The target is a luciferase domain-containing protein from Sordariomycetes, and the binder is a nanobody, a single antibody domain that reaches its partner through three loops, CDR1, CDR2 and CDR3. Every structure and every effect on binding described here comes from computational prediction, not from a laboratory measurement. Residues are numbered sequentially along each chain as shown.

Target sequence: MSTAGGYATALVAAASATLLLVAYRDYRAYIALGPHGLPDTLWGWYTQLKLSRYARKDTTVPAPYDIEAEKERYGPHATESFLQDSSSLRQLRRGVRPTIPGFVAPQRQLSALASPEMKEQMNDFLRALVAANPAVLQHELSVLEGLVPAVQLKSHLGVAARPVFLKATKGEMIHVHPPDGSTHLTLSLADSRSVIEQGWGQRHRLSGGLLGWGYTLVYAPRDEREFDVWKGLVWAAARYCCAGIQELKHP

Starting binder sequence: QVQLQESGGGLVAAGGSLRLSCAASGNIDFFHDLGWYRQAPGKERELVASIYIFGGKLYADSVKGRFTISRDNAKNTVYLAMASLKPEDTAVYYCAAENLLADSPRYSGGGYIDYWGQGTQVTVSS

Backbone model:
Amino acid sequence: MSTAGGYATALVAAASATLLLVAYRDYRAYIALGPHGLPDTLWGWYTQLKLSRYARKDTTVPAPYDIEAEKERYGPHATESFLQDSSSLRQLRRGVRPTIPGFVAPQRQLSALASPEMKEQMNDFLRALVAANPAVLQHELSVLEGLVPAVQLKSHLGVAARPVFLKATKGEMIHVHPPDGSTHLTLSLADSRSVIEQGWGQRHRLSGGLLGWGYTLVYAPRDEREFDVWKGLVWAAARYCCAGIQELKHP
Amino acid sequence: QVQLQESGGGLVAAGGSLRLSCAASGNIDFFHDLGWYRQAPGKERELVASIYIFGGKLYADSVKGRFTISRDNAKNTVYLAMASLKPEDTAVYYCAAENLLADSPRYSGGGYIDYWGQGTQVTVSS
Repeated sequence: MSTAGGYATALVAAASATLLLVAYRDYRAYIALGPHGLPDTLWGWYTQLKLSRYARKDTTVPAPYDIEAEKERYGPHATESFLQDSSSLRQLRRGVRPTIPGFVAPQRQLSALASPEMKEQMNDFLRALVAANPAVLQHELSVLEGLVPAVQLKSHLGVAARPVFLKATKGEMIHVHPPDGSTHLTLSLADSRSVIEQGWGQRHRLSGGLLGWGYTLVYAPRDEREFDVWKGLVWAAARYCCAGIQELKHP
Repeated sequence: QVQLQESGGGLVAAGGSLRLSCAASGNIDFFHDLGWYRQAPGKERELVASIYIFGGKLYADSVKGRFTISRDNAKNTVYLAMASLKPEDTAVYYCAAENLLADSPRYSGGGYIDYWGQGTQVTVSS
């Protein structure tokens, strides 16, 4: 082997070792997020990597799509705001966006977490929402996450009652993440754009692909003001998801 | 190509239990949900239970609390544990692989089951 060939072999070995170290650190970061729908194993980590083919990175861009091309698929309410009189959302979220690792799954918030007391208030609100609307809503284990309850369309309404933007989630519209207090929910295109513009959330990496464009992560509320914003967003999501079915009763 | 092979059906008395298995031959993609459907005589085929690739589970209201779906990822096998069986559970049970891409807004062409099993008869006597 020539001296030039020896240098090339050493460079390839160094690059390979660097890539293995980067992969190992990424895997450890994935495991550190704790249980979610995918396993805390190499299999789960590799599965979420494979999902990158169907994933986006522009999750903080308010509307990275052509609204005219998308709105017909989402039905007549897609460009409607369900945040009727919420002055709270018109205020920017204070501070920088929370740290969200770039995994396709799980999507979790690592900074600016909700307190345990705040999470209990959030779950109380979801239970009250479902209790006020038992004909159309249910609060059952998440189809997406498996380990947490989620607000869903009542299962006996059937598949035909599901709007197109809830087909990929099998009628699920809202769930809260126990570790951090962030929330996945489905908003109208108008409201999803506003949430992202004002810094209250970001899209999932699968939004606009495997999931609808309105599938949005709302950041964990840190105080009562942010909890009021969060309640408004949950209400808007529920009203949007049920707009073609039934007018909802506020909890 | 993928083939789904059901097993575990049979005749059982009301209140009894059965465990159905569905083994996939070949490579089922990670974007398939696996599930169980059933068709009783004179009725349409209905979803019984499904398990998402992400680990979430979905049950028909008529079977909640009595049936449990589970998946062995290493064997690409899905199970349906059926307890407290009733005569109205009598049906042919089908394993199915539902394509998540068919339901996605970007890739949707309507609902689509890529693969069906042959079915296994479950009969619950009164």

In its modelled pose the starting design lies across a mostly greasy surface with a few charges around it. From CDR1, Phe30 rests on the target's Lys50, Leu51 and Tyr54. In CDR2, Tyr52 covers Val143, Leu144 and Lys170, and its side chain hydrogen-bonds to the backbone of Ala168. Phe54 sits among Leu38, Leu51 and Leu206, and its backbone pairs with that of Leu38; the backbone of Gly56 pairs with Val143. In CDR3, Glu98 forms a salt bridge with the target's Lys170, Leu101 lies against Tyr54 and Leu210, and the stretch from Ser104 to Tyr107 runs along Arg73, Gly209 and Tyr54. Framework residue Asn73 touches Trp43. This design is the first template, the reference for each comparison until a variant replaces it.

## Variant 1: D33S + S108Y + Y112E

One mutation falls in CDR1 and two in CDR3. In the template, Asp33 only grazes the target's Lys170, while Ser108 and Tyr112 make no lasting contact.

The variant is a better predicted binder and becomes the template. Tyr108 now lies against the target's Arg73, Gly208 and Gly209, and its side chain hydrogen-bonds to the backbone of Gly208. Ser33 and Glu112 find no steady partner. The whole pose shifts: the binder's His32 gains a hydrogen bond to the backbone of Ala168, while Tyr52 loses its own bond there. A large aromatic side chain with a polar end probably uses this surface better than a small serine, though the three mutations were not separated.

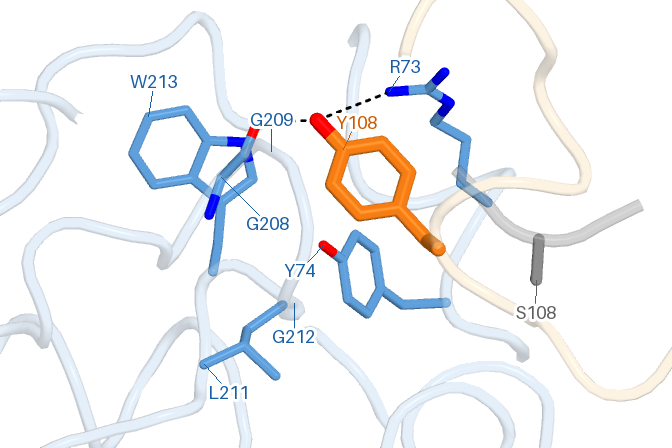
Close-up of S108Y near the target's Arg73, Gly208 and Gly209, with the old side chain in gray, the new one in orange and target residues in blue; the old binder is laid onto the new pose. Only one of the repeated predictions is pictured each time, with dashes for its possible hydrogen bonds; the discussion ignores those that don't recur across predictions.

## Variant 2: D29F + L100D

Asp29, in CDR1, forms a salt bridge with the target's Arg53. Leu100, in CDR3, packs against Tyr54 and Leu210. The first mutation replaces a charge with an aromatic ring, and the second replaces a greasy side chain with a charge.

This is a poorer predicted binder, so the template stays as it was. Phe29 makes no steady contact, and Asp100 merely brushes Lys170 and Leu210. The pose moves again, and His32 loses its hydrogen bond to Ala168. Both mutations seem to mismatch their surroundings, since an acid suits a leucine-lined spot poorly and a phenylalanine cannot replace a salt bridge. Which of them costs more is unresolved.

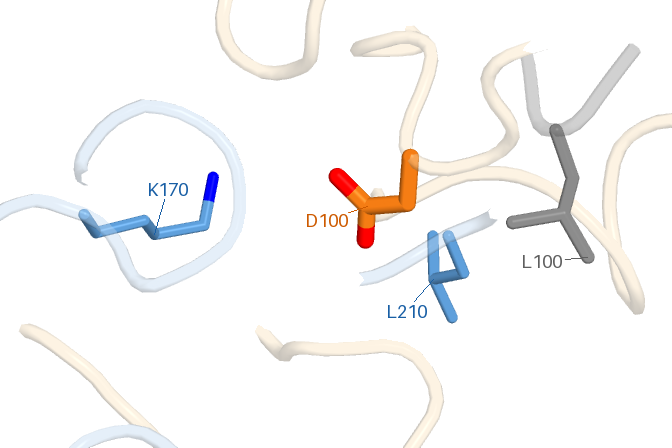
Close-up of L100D beside the target's Lys170 and Leu210, with the old binder laid onto the new pose.

## Variant 3: H32Y + K57A

His32, in CDR1, packs on the target's Ala168 and hydrogen-bonds to its backbone. Lys57, in CDR2, just reaches Val143. Here the histidine becomes a larger aromatic residue and the lysine is cut back to a methyl group.

The modelled interface improves, and this variant becomes the template. Tyr32 keeps the side-chain hydrogen bond to the backbone of Ala168 and adds packing on Leu210, while Ala57 touches its surroundings only lightly. Elsewhere, the binder's Phe54 also reaches Leu210, and the backbone of Tyr108 pairs with that of Ala168. The wider ring of tyrosine may account for the extra greasy contact, but the part played by K57A cannot be told apart.

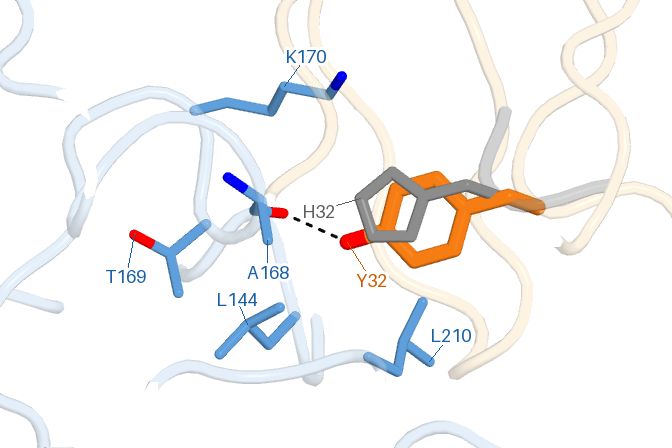
Close-up of H32Y beside the target's Ala168, Lys170 and Leu210.

## Variant 4: N99D + L101E + S104A

All three mutations lie in CDR3, at positions that make no steady contact in the current template. Two of them introduce negative charge, and the third removes a hydroxyl group.

The set is predicted to be tolerated, with binding about level with the template, which is kept. Glu101 does form a new salt bridge with the target's Arg53, while Asp99 and Ala104 remain without partners. The contacts do not show why the added salt bridge brings no predicted gain; a charge pair near the solvent often adds little.

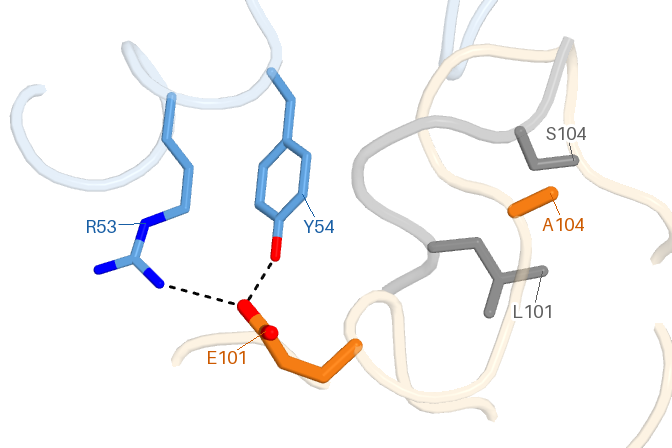
Close-up of L101E and S104A, with the target's Arg53 and Tyr54 and the old binder laid onto the new pose.

## Variant 5: F54N + G55T + S104T

Phe54 sits at the tip of CDR2, packed among the target's Ala105, Leu144, Leu206 and Leu210, with its backbone paired to Leu38. Its neighbor Gly55 passes close to Gly37 and Leu144. Ser104, in CDR3, has no steady contact. The mutations put a small polar residue in place of the ring, and a branched side chain in place of the glycine.

The combination is predicted to be severely damaging, and the template is unchanged. The model no longer settles on a trustworthy placement, so there are no new contacts to interpret. Losing a large greasy side chain from a greasy pocket is a likely cause, but the added bulk at position 55 could contribute as much.

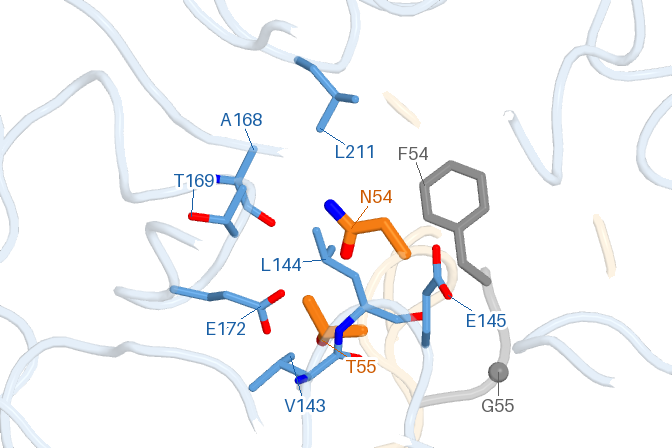
Close-up of F54N and G55T near the target's Val143, Leu144 and Ala168, with the variant laid onto the earlier design's pose.

## Variant 6: D29K + S104D + P105G

Asp29 now both forms a salt bridge with the target's Arg53 and hydrogen-bonds to Tyr54. Ser104 is free of the target, and Pro105 only brushes Arg73. The first mutation reverses a charge opposite an arginine.

Even so, the variant ranks level with the template, which is retained. Lys29 makes no steady contact, as expected for two positive charges, and neither do Asp104 and Gly105. The binder's Tyr32 picks up Lys170 and Leu101 picks up Tyr54, while the backbone pairing of Tyr108 with Ala168 disappears. Those gains may offset the losses. The salt bridge from Asp29 therefore looks less essential than its chemistry suggests.

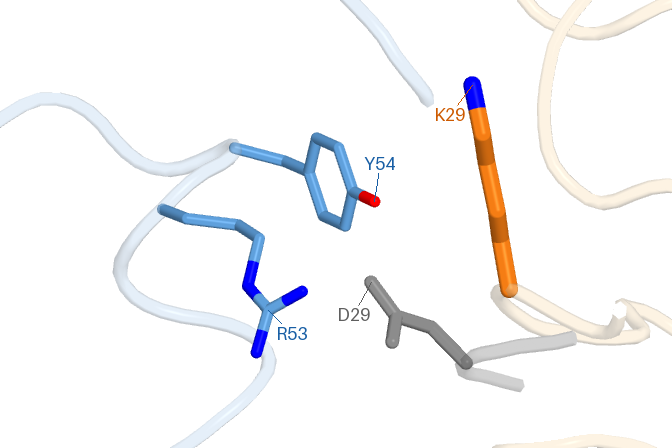
Close-up of D29K facing the target's Arg53 and Tyr54.

## Variant 7: L34V + D103L

Neither residue has a steady contact with the target. Leu34 is in CDR1 and loses one carbon; Asp103, in CDR3, exchanges its charge for a greasy side chain.

Predicted binding is essentially unchanged, and the template carries on. Leu103 only skims Gly209 and Leu210, and Val34 stays out of contact. Phe54 and Leu101 of the binder gain some packing, while Gly56 and Tyr108 lose backbone pairings with Leu144 and Ala168. Mutations at positions that hardly meet the target would be expected to matter little.

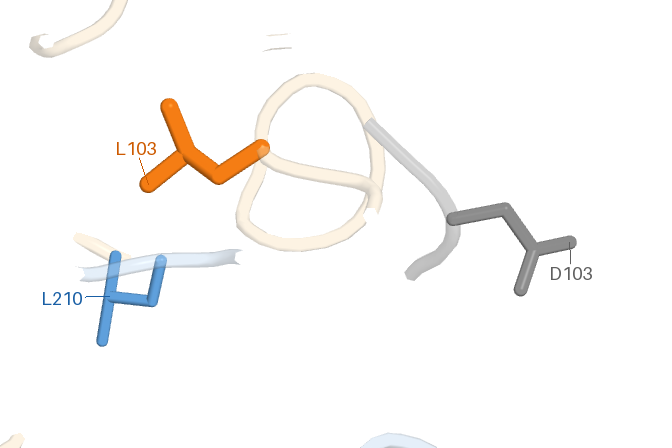
Close-up of D103L beside the target's Leu210, with the old binder laid onto the new pose.

## Variant 8: Y32R + L58S + G109Y

Tyr32 hydrogen-bonds to the backbone of the target's Ala168 and packs on Leu210. Leu58, in CDR2, skirts Val143, Arg162 and Lys170, and Gly109, in CDR3, skirts Lys167 and Lys170. Arginine, serine and tyrosine take their places, the first of them adding positive charge near a lysine.

This is a better predicted binder, and it becomes the template. Arg32 packs on Ala168, and its side chain hydrogen-bonds to the backbone of Leu210. Tyr52 recovers both its packing on Leu144 and its hydrogen bond to the backbone of Ala168. The backbone of Tyr109 also pairs with that of Ala168. Arginine's reach toward Leu210 may leave Ala168 open to Tyr52, but this variant alone cannot divide the credit.

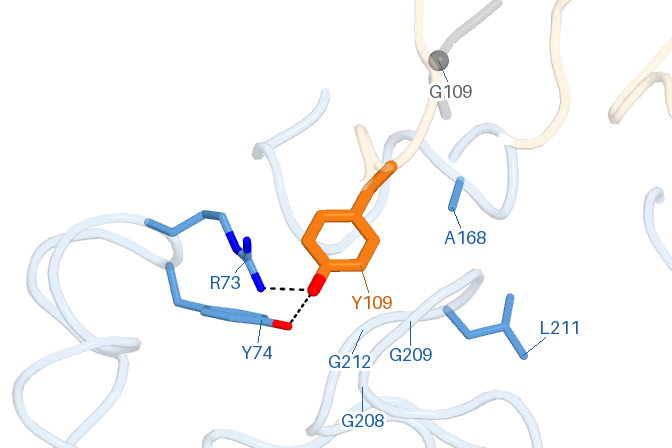
Close-up of G109Y near the target's Ala168, Gly208 and Gly209, with the old binder laid onto the new pose.

## Variant 9: R32Y + S58L

These mutations restore the earlier residues at two positions while keeping Tyr109. Arg32 packs on the target's Ala168 and bonds to the backbone of Leu210; Ser58 only grazes Val143.

The modelled interface deteriorates, and the template stands. Tyr32 again takes the hydrogen bond to the backbone of Ala168, Leu58 packs on Val143, and Tyr52 loses its contacts with Leu144 and the Ala168 backbone. With Tyr109 present in both designs, the comparison favors Arg32 and Ser58 as a pair. Competition between Tyr32 and Tyr52 for the same backbone group is a plausible reason.

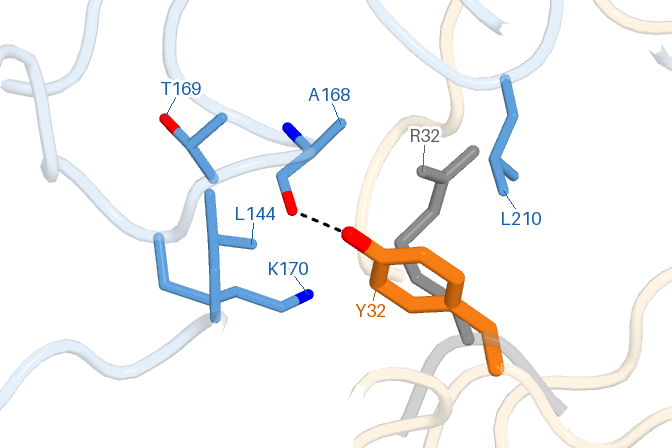
Close-up of R32Y beside the target's Ala168, Lys170 and Leu210.

## Variant 10: N27S + G56S + G110I

Asn27, in CDR1, is away from the target. Gly56, in CDR2, pairs backbone to backbone with Leu144, and Gly110, in CDR3, brushes Lys167. Both glycines acquire side chains.

The variant is predicted to be strongly damaging, and the template remains. Ser56 loses the backbone pairing with Leu144 and instead uses its side chain to bond to the backbone of Val143; Ile110 still only brushes Lys167. These modest changes do not explain so large a drop. Glycine's unusual backbone freedom may matter at 56, at 110 or at both.

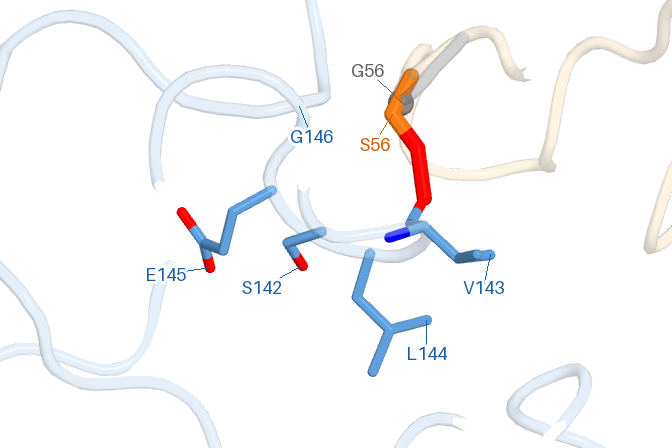
Close-up of G56S near the target's Val143 and Leu144.

## Variant 11: S58L + D103L + S104A

Ser58 lightly touches the target's Val143, and Asp103 and Ser104 touch nothing steadily. All three mutations make the surface less polar.

A poorer predicted binder results, so the template is kept. Leu58 does pack on Val143, yet the added contact brings no benefit; Leu103 and Ala104 remain unpartnered. Both D103L and S104A were tolerated within earlier sets, which turns suspicion toward S58L without proving it. The contacts offer no clear reason.

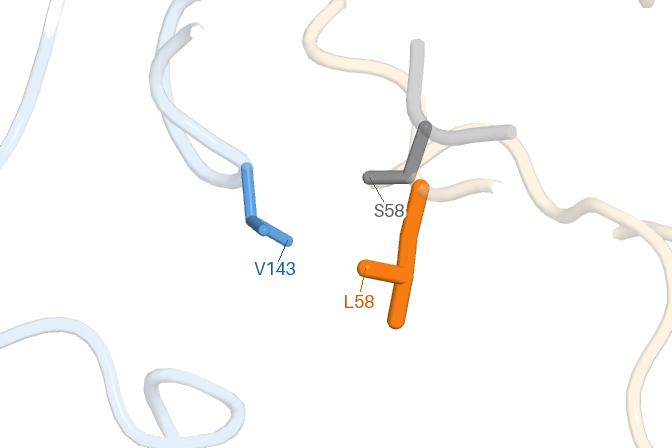
Close-up of S58L beside the target's Val143.

## Variant 12: A57P + L101E + G110N

Ala57 brushes the target's Ser142 and Val143. Leu101 now packs on Tyr54 and Leu210, unlike in the template that first received L101E. Gly110 lies near Lys167.

Predicted binding falls sharply, and the template does not change. Glu101 keeps to Tyr54, with a hydrogen bond, but gives up Leu210. Pro57 loses its light contacts, and nearby Gly56 loses its backbone pairing with Leu144. Proline's rigidity could disturb CDR2, and a charge fits poorly beside Leu210, but the mutations cannot be ranked by blame.

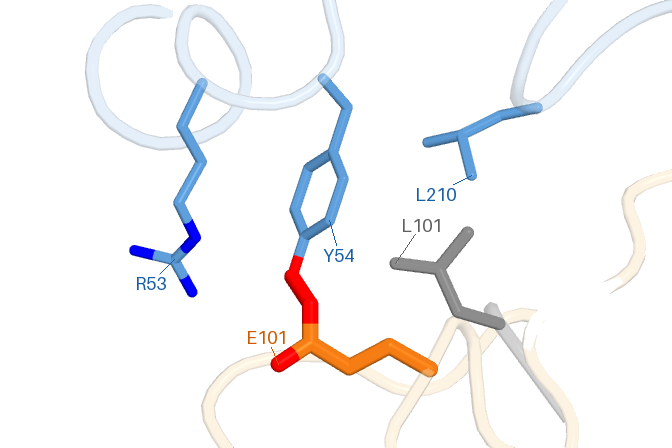
Close-up of L101E with the target's Arg53, Tyr54 and Leu210.

## Variant 13: S33T + Y107M + G110K

Each of these positions has only a fleeting contact: Ser33 with the target's Lys170, Tyr107 with Gly209, and Gly110 with Lys167. The last mutation sets a lysine near a lysine.

The trio is predicted to be tolerated, leaving the template in place. Thr33 and Met107 keep the same faint touches, and Lys110 has no steady contact, consistent with like charges avoiding each other. With so little contact to lose, a level result is unsurprising.

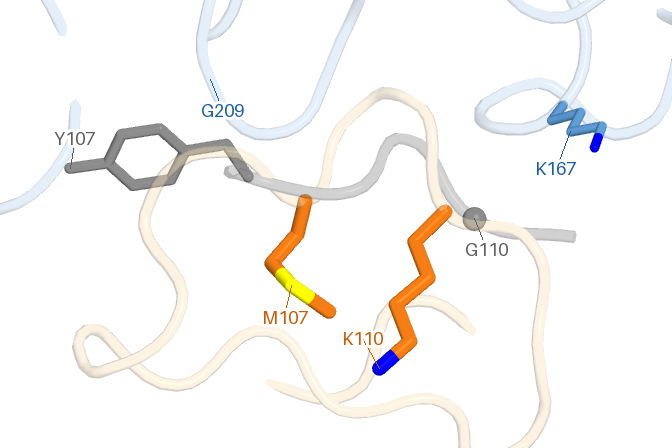
Close-up of Y107M and G110K near the target's Lys167 and Gly209.

## Variant 14: F30Y + I53L

Phe30, in CDR1, packs on the target's Tyr54, and Ile53, in CDR2, packs on Leu51. Both mutations are conservative: one adds a hydroxyl to the ring, and the other rearranges a greasy side chain of the same size.

No meaningful change in binding is predicted, and the template holds. Tyr30 spreads onto Lys50 and Leu51 as well as Tyr54, and Leu53 remains on Leu51. The character of both side chains is largely preserved, which fits the result, although the wider contact of Tyr30 earns no predicted advantage.

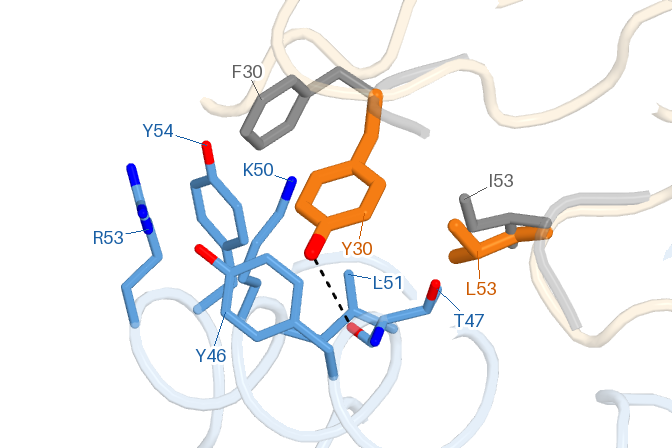
Close-up of F30Y and I53L against the target's Lys50, Leu51 and Tyr54.

## Variant 15: G55E + Y109I

Gly55 runs close to the target's Gly37, Leu38, Leu144 and Glu145. Tyr109 pairs its backbone with that of Ala168. One mutation adds a long, negatively charged side chain, and the other replaces an aromatic residue with a branched greasy one.

The variant is a far poorer predicted binder, and the template is retained. No dependable pose emerges, so the new contacts cannot be read. Glu55 would bring bulk and a negative charge close to Glu145, a likely problem, but Y109I may share in the loss.

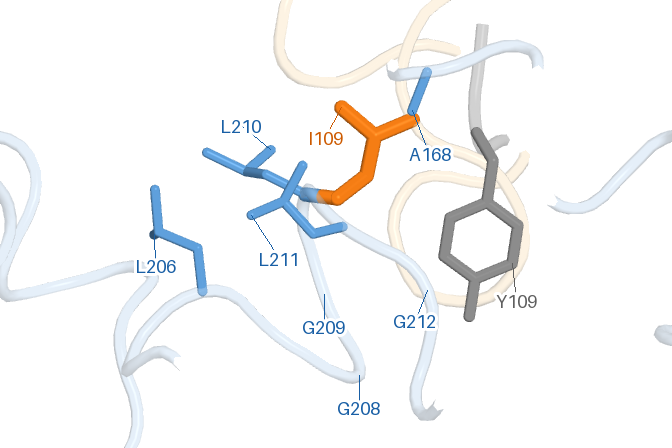
Close-up of Y109I near the target's Ala168, Gly209 and Leu210.

## Variant 16: R32Y + A57T + Y109D

Arg32 packs on the target's Ala168 and bonds to the backbone of Leu210, Ala57 grazes Ser142 and Val143, and the backbone of Tyr109 pairs with Ala168. The mutations replace them with tyrosine, a slightly larger polar residue and an acid.

The modelled interface deteriorates, and the template survives. Tyr32 returns to the backbone of Ala168, and Tyr52 again loses its bond there along with its packing on Leu144. Asp109 drops the backbone pairing and only brushes Lys167. Tyr107 gains contacts with Arg73 and Gly209, evidently too little to compensate. Crowding at Ala168 is again a reasonable inference, though Y109D may add to the cost.

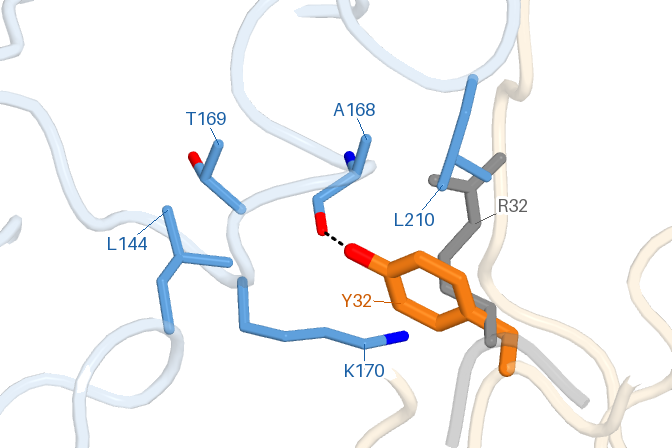
Close-up of R32Y beside the target's Ala168, Lys170 and Leu210.

## The final design

The best predicted binder is the template set by variant 8, Y32R + L58S + G109Y, built on the mutations carried forward from variants 1 and 3. It differs from the start by H32R + D33S + K57A + L58S + S108Y + G109Y + Y112E, and is predicted to bind far better.

Final binder sequence: QVQLQESGGGLVAAGGSLRLSCAASGNIDFFRSLGWYRQAPGKERELVASIYIFGGASYADSVKGRFTISRDNAKNTVYLAMASLKPEDTAVYYCAAENLLADSPRYYYGGEIDYWGQGTQVTVSS

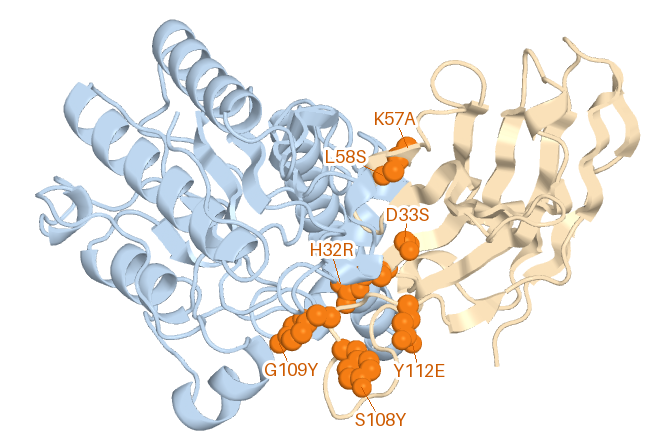
The whole final complex, with the target in pale blue, the binder in pale orange and the side chains that differ from the start shown as orange spheres.

## What this target wants from a binder

The predictions favor a greasy core of contacts framed by a few well-placed polar ones. Phe54 fills the pocket formed by the target's Leu38, Ala105, Leu144, Leu206 and Leu211, and a large aromatic side chain appears to suit it; the only replacement tried, asparagine, was part of a collapse. Around Leu51, Tyr54 and Leu210, the binder's Phe30, Ile53, Leu100 and Leu101 supply greasy surface. Tyrosine at 30 and leucine at 53 are tolerated together. Acids at 100 and 101 are best avoided once those leucines are packed, though each was tested only alongside other mutations.

Around Ala168, the favored arrangement is Arg32 bonding to the backbone of Leu210 while Tyr52 bonds to that of Ala168. Tyrosine at 32 improved on histidine in an earlier set, but returning to it from arginine accompanied a loss both times. Serine at 58 looks preferable to leucine, even though leucine makes more contact. Tyr109 supports the same region through its backbone, and Tyr108 arrived with an early improvement; neither has been isolated. Glu98 keeps its salt bridge with Lys170 throughout the final interface and was never varied.

In CDR2, the safest course is to leave Gly55 and Gly56 alone: every set that altered either one was predicted to fail badly, always with other mutations present. Small alanine serves at 57, where proline appeared in a strongly damaging set. Position 110 is less clear, since lysine was tolerated there while isoleucine and asparagine came with large losses. Positions 103 and 104, which scarcely meet the target, offer more freedom but little evident gain. The broader lesson is that a new contact, even a salt bridge, does not guarantee better predicted binding; it has to fit without displacing the contacts already in place.